Engineer: A tryptophan sits in one of the target's loops, offering a broad aromatic face to a binder. The target is a cysteine peptidase family C39 domain-containing protein from the Burkholderia cepacia complex, possibly just one domain of it.

Target sequence: MGRNGDRVVIDQRYISNVGDVACGPTACAMVMNDRGQWANISQIAKDANLVPGWGTDVVGLSSALQKNGLSSARWAVGASVDDLAAATSRGNAAIAHVDLDVGGGHFVVVDGVTTRLGNSVVAVRDPGTGTQYFVPVKEFSKKFTGQVVYTH

Starting minibinder, 93 residues: SRAFSRRMLRKIDKRVLYLQRRVAKLRKKGFVDNKLIPLLKEFLNLQSQLFRMIANNDPEADIEAVFEQFEAQFEKVLARVEELEREAARAAQ

Analyst: That is the target's W54, which the binder meets with its first helix, while its second helix lies against another target tryptophan, W75. All structures and outcomes here are computed predictions, untested by experiment.

Engineer: Each round compares one replacement with the parent sequence, the best design so far. Is R10Y, in helix 1, a tighter or a looser binder?

Analyst: Much tighter, by prediction. The arginine only grazes the target's W54, and so does the tyrosine, so the contacts don't explain the gain. R10Y is carried forward.

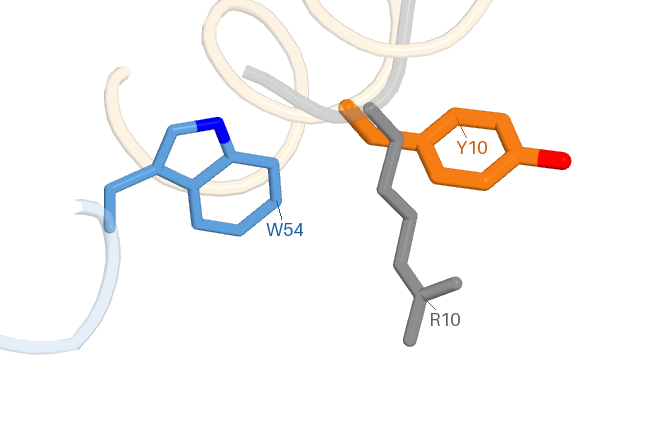
R10Y beside the target's W54, with the old side chain gray, the new one orange and target residues blue. Throughout, dashed lines are the polar contacts of just the one model drawn; the text counts only contacts that most of the models share.

Engineer: Does L9H, next door, retain, exceed or fall short of the parent's binding?

Analyst: It is predicted to fall far short. The leucine rests against the target's V51 and W54, whereas the histidine variant has no reliable placement. That greasy patch probably suits a nonpolar side chain better than a polar ring.

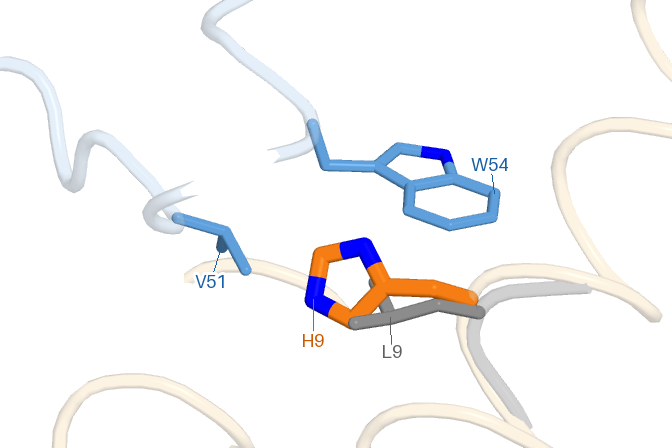
L9H laid onto the parent's pose, with the target's V51 and W54.

Engineer: If S48T is made in helix 2, does binding suffer?

Analyst: Yes, predicted binding suffers badly. The serine hydrogen-bonds to the target's D57 and touches V59; with threonine, the complex becomes uncertain. The hydroxyl survives, so the extra methyl may crowd the site or turn that hydroxyl away.

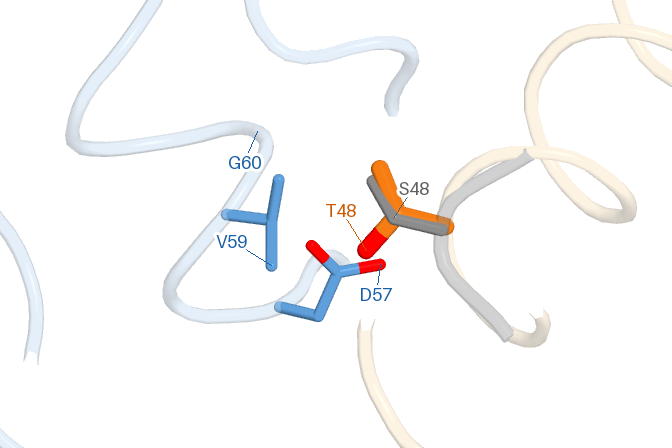
S48T laid onto the parent's pose, with the target's D57, V59 and G60.

Engineer: Is R21I, in helix 1, tighter or looser?

Analyst: Far looser in the model. The arginine forms a salt bridge with the target's D99 and a hydrogen bond to the backbone of D101. Isoleucine can do neither and finds no lasting contact. The binder shifts, with its Q20 leaving the target's T145 and its R27 leaving G78 and G146, which suggests that the arginine helps position the helix.

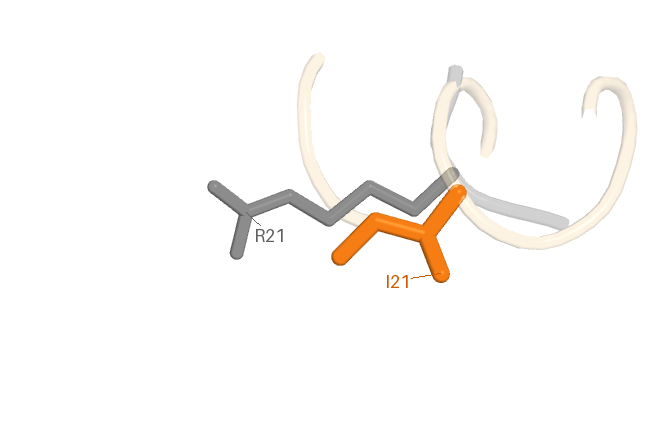
R21I with the old binder laid onto the new pose, and no target residue near enough to draw.

Engineer: How does L44W, in helix 2, measure up to the parent?

Analyst: Its computed binding falls well short. The leucine nestles against the target's W75, V77 and Q147, but the tryptophan variant cannot be placed with confidence. The double ring may be too bulky for that space.

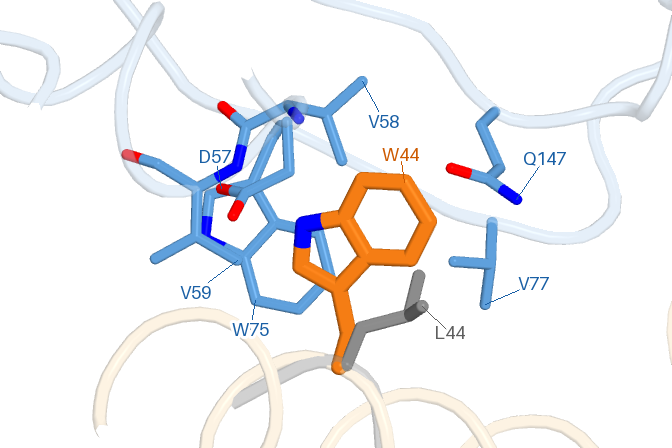
L44W laid onto the parent's pose, with target residues including W75, V77 and Q147.

Engineer: Does binding suffer with L44N?

Analyst: Yes, it is expected to suffer heavily, and again no dependable complex emerges. Asparagine is close to leucine in size, but its polar amide is probably a poor match for the target's W75 and V77.

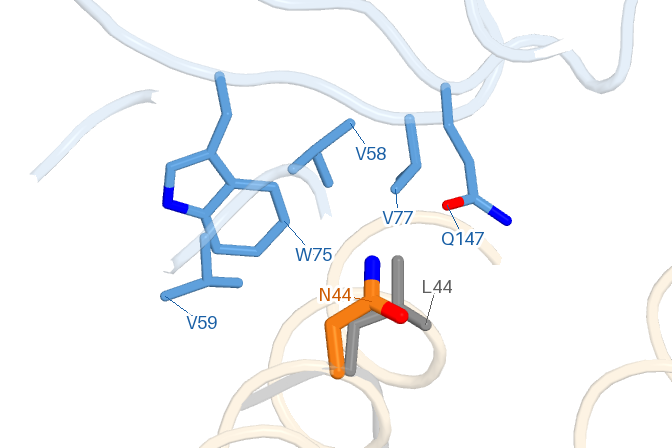
L44N laid onto the parent's pose, with target residues including W75, V77 and Q147.

Engineer: Back in helix 1, does L9K tighten or loosen binding?

Analyst: The prediction is much looser. Leucine's packing against the target's V51 and W54 gives way to an uncertain arrangement. Lysine has a hydrocarbon stem but a charged tip, so, as with histidine, polarity is a likely problem.

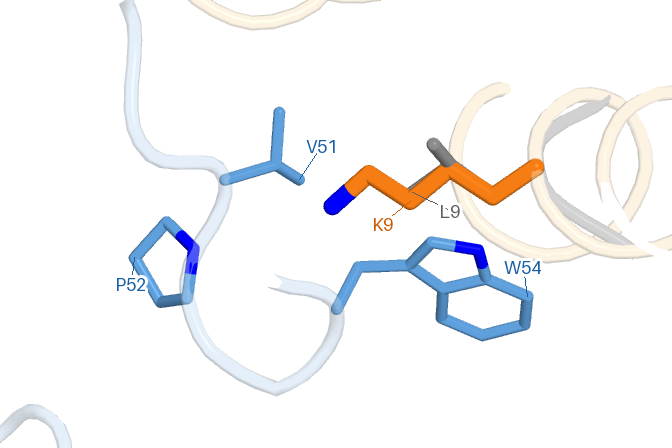
L9K laid onto the parent's pose, with the target's V51, P52 and W54.

Engineer: Does F51W, in the binder's helix 2, match, beat or trail the parent?

Analyst: It trails in predicted binding. The phenylalanine lies against the target's V51, and tryptophan keeps that contact while reaching W54 and G55. Elsewhere, however, the binder's L44 loses the target's V77. The larger ring may gain its reach at the expense of the fit along the helix.

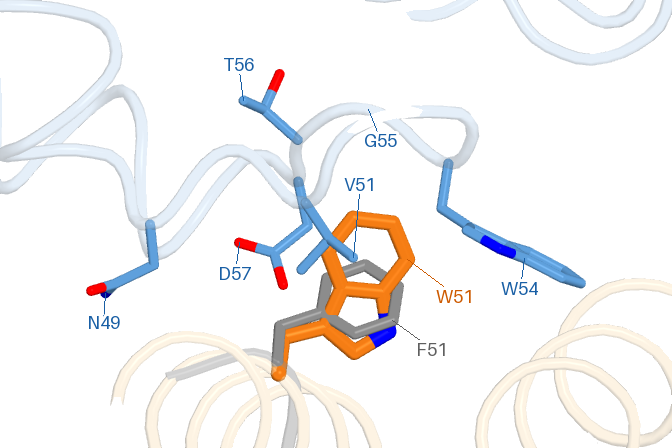
F51W with target residues including V51, W54 and G55.

Engineer: If R27Y is made in helix 1, is binding harmed?

Analyst: Yes, severely, according to the prediction. The arginine lies along the target's G78, F144 and G146 and hydrogen-bonds to the backbone of F144. Tyrosine leaves the binder without a credible position, perhaps because a rigid ring cannot follow that surface and reach the backbone as arginine does.

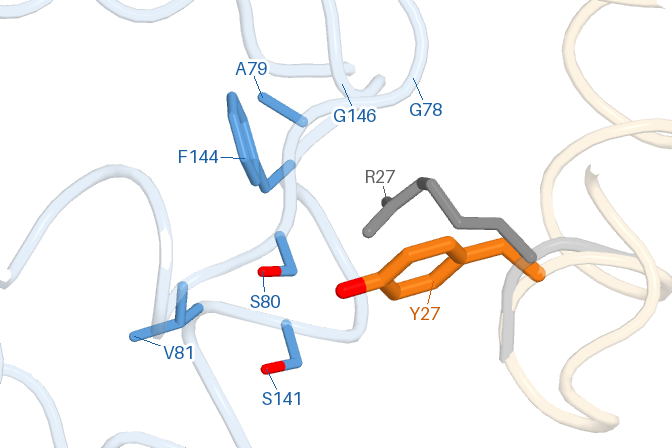
R27Y laid onto the parent's pose, with target residues including G78, F144 and G146.

Engineer: Is R52K, in helix 2, a tighter or a looser binder?

Analyst: Tighter, as modelled. Arginine and lysine both lean on the target's N49 and both carry a positive charge. Lysine's smaller tip might fit more easily, but the contacts show no clear reason. R52K joins R10Y in the parent sequence.

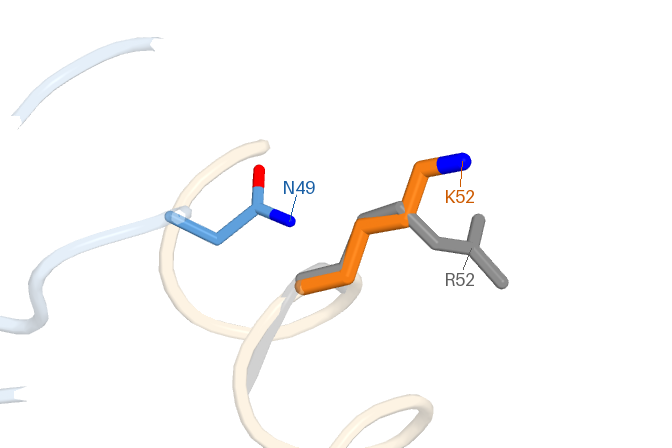
R52K with the target's N49.

Engineer: Does K52Q then retain, exceed or fall short of that parent's binding?

Analyst: It falls far short in the prediction. Lysine touches the target's N49, while glutamine holds no stable contact. The binder moves, its Q20 losing a hydrogen bond to the target's Q147 and its R27 coming off G78. Since arginine and lysine both reach N49, length or positive charge may matter here.

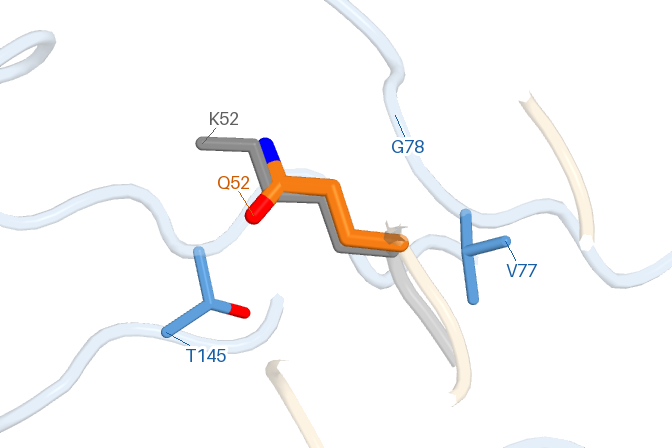
K52Q with the old binder laid onto the new pose, showing the target's V77, G78 and T145.

Engineer: Does L44E cost any binding?

Analyst: Yes, a great deal of predicted binding. Where leucine packs against the target's W75, V77 and Q147, glutamate yields no trustworthy complex. Burying a charge on a largely nonpolar surface is probably costly, in keeping with the asparagine result.

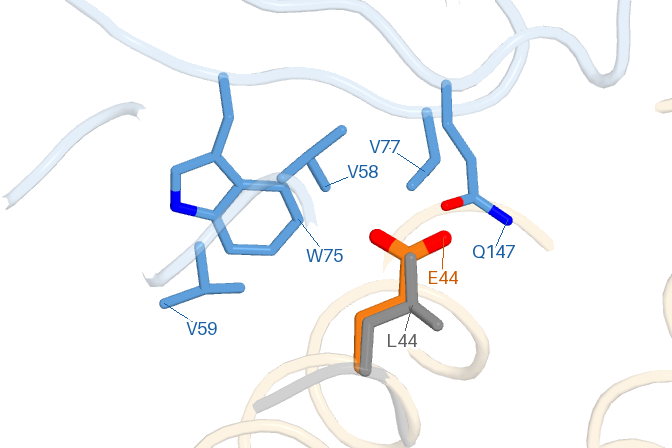
L44E laid onto the parent's pose, with target residues including W75, V77 and Q147.

Engineer: Is R27L tighter or looser than the parent?

Analyst: It is computed to be far looser. In this parent, the arginine packs along the target's G78, F144 and G146 and hydrogen-bonds to the backbones of A79 and F144. The leucine variant sits differently altogether, with residue 27 against the target's G53. Taken with tyrosine, this suggests a need for arginine's long reach and hydrogen-bonding tip.

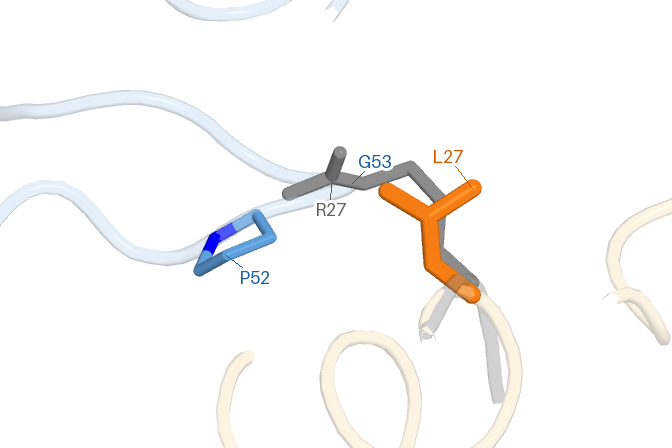
R27L with the old binder laid onto the new pose, showing the target's P52 and G53.

Engineer: Where does L44F stand against the parent?

Analyst: It exceeds the parent's predicted binding. Phenylalanine keeps leucine's partners, the target's W75, V77 and Q147, and further along helix 2 the binder's F51 picks up the target's W54 and T56. A single ring plausibly fills the space better than leucine, without tryptophan's bulk or the polarity of asparagine and glutamate. L44F is carried forward.

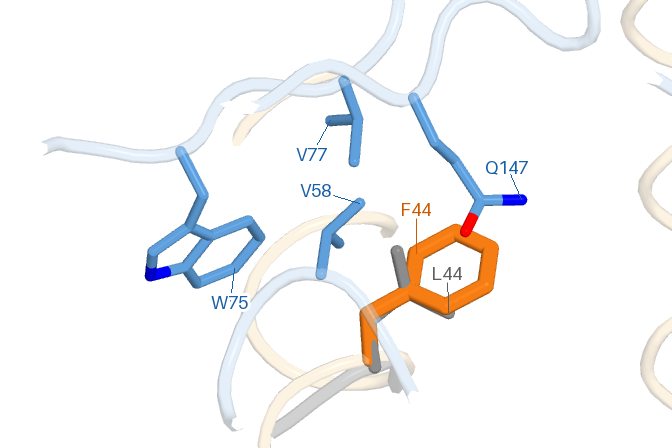
L44F with the target's V58, W75, V77 and Q147.

Engineer: If D13T is made in helix 1, does binding suffer?

Analyst: Yes, the expected loss is large. The aspartate rests against the target's W54, and with threonine the binder's position is unresolved. That contact alone doesn't explain it, though threonine's branching could disturb the helix or its fit against the ring.

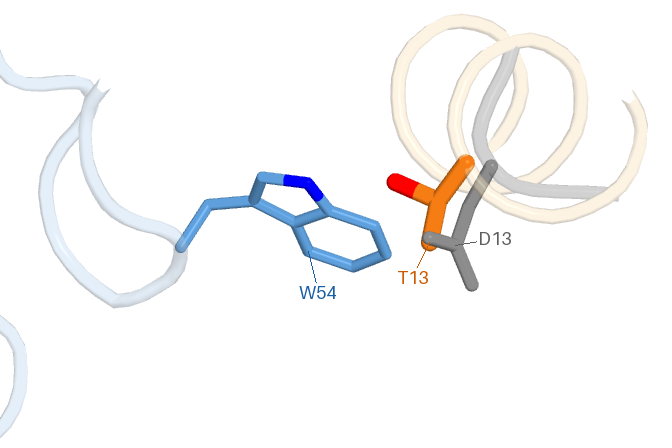
D13T laid onto the parent's pose, with the target's W54.

Engineer: Does L40F, in helix 2, bind more tightly or more loosely?

Analyst: Much more loosely, by prediction. The leucine touches the target's V77, while the phenylalanine variant settles into no convincing arrangement. There may be too little room for a ring, even though one is favored a helical turn away at 44.

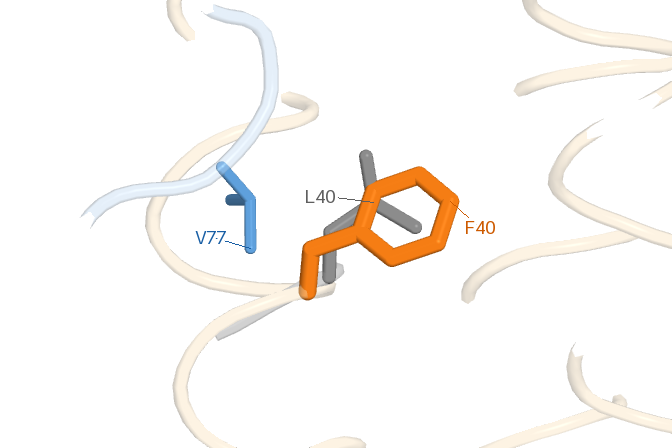
L40F laid onto the parent's pose, with the target's V77.

Engineer: Which design is best overall?

Analyst: R10Y/L44F/R52K, which has a confidently modelled interface and is predicted to bind far better than the start.

Final sequence: SRAFSRRMLYKIDKRVLYLQRRVAKLRKKGFVDNKLIPLLKEFFNLQSQLFKMIANNDPEADIEAVFEQFEAQFEKVLARVEELEREAARAAQ

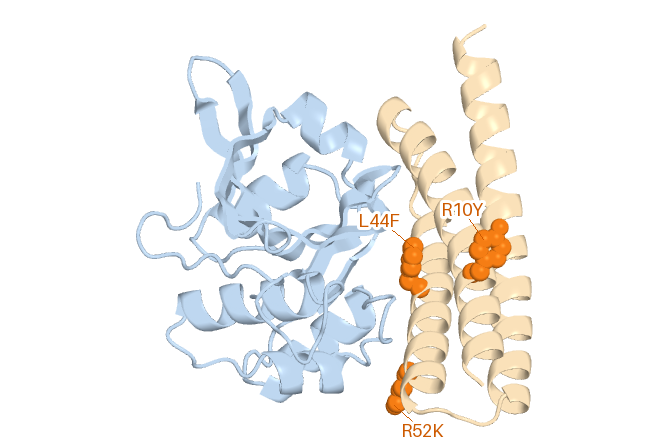
The whole final complex, with the target pale blue, the binder pale orange and the side chains changed from the start as orange spheres.

Engineer: What does this target want from a binder?

Analyst: The predictions favor closely fitted nonpolar side chains on two patches. The binder's L9 and F51 cover the target's V51 and W54, with D13 alongside and tyrosine preferred to arginine at 10, for unclear reasons. The binder's F44 meets the target's W75, V77 and Q147, with L40 also on V77.

Around those patches, they favor specific polar partners: a small serine at binder position 48 for the target's D57, arginine at 21 for D99, arginine at 27 for the backbone of F144, and lysine at 52 beside N49.

They argue against polar or charged side chains at binder positions 9 and 44, tryptophan at 44 or 51, phenylalanine at 40, threonine at 13 or 48, and the uncharged replacements tried at 21, 27 and 52.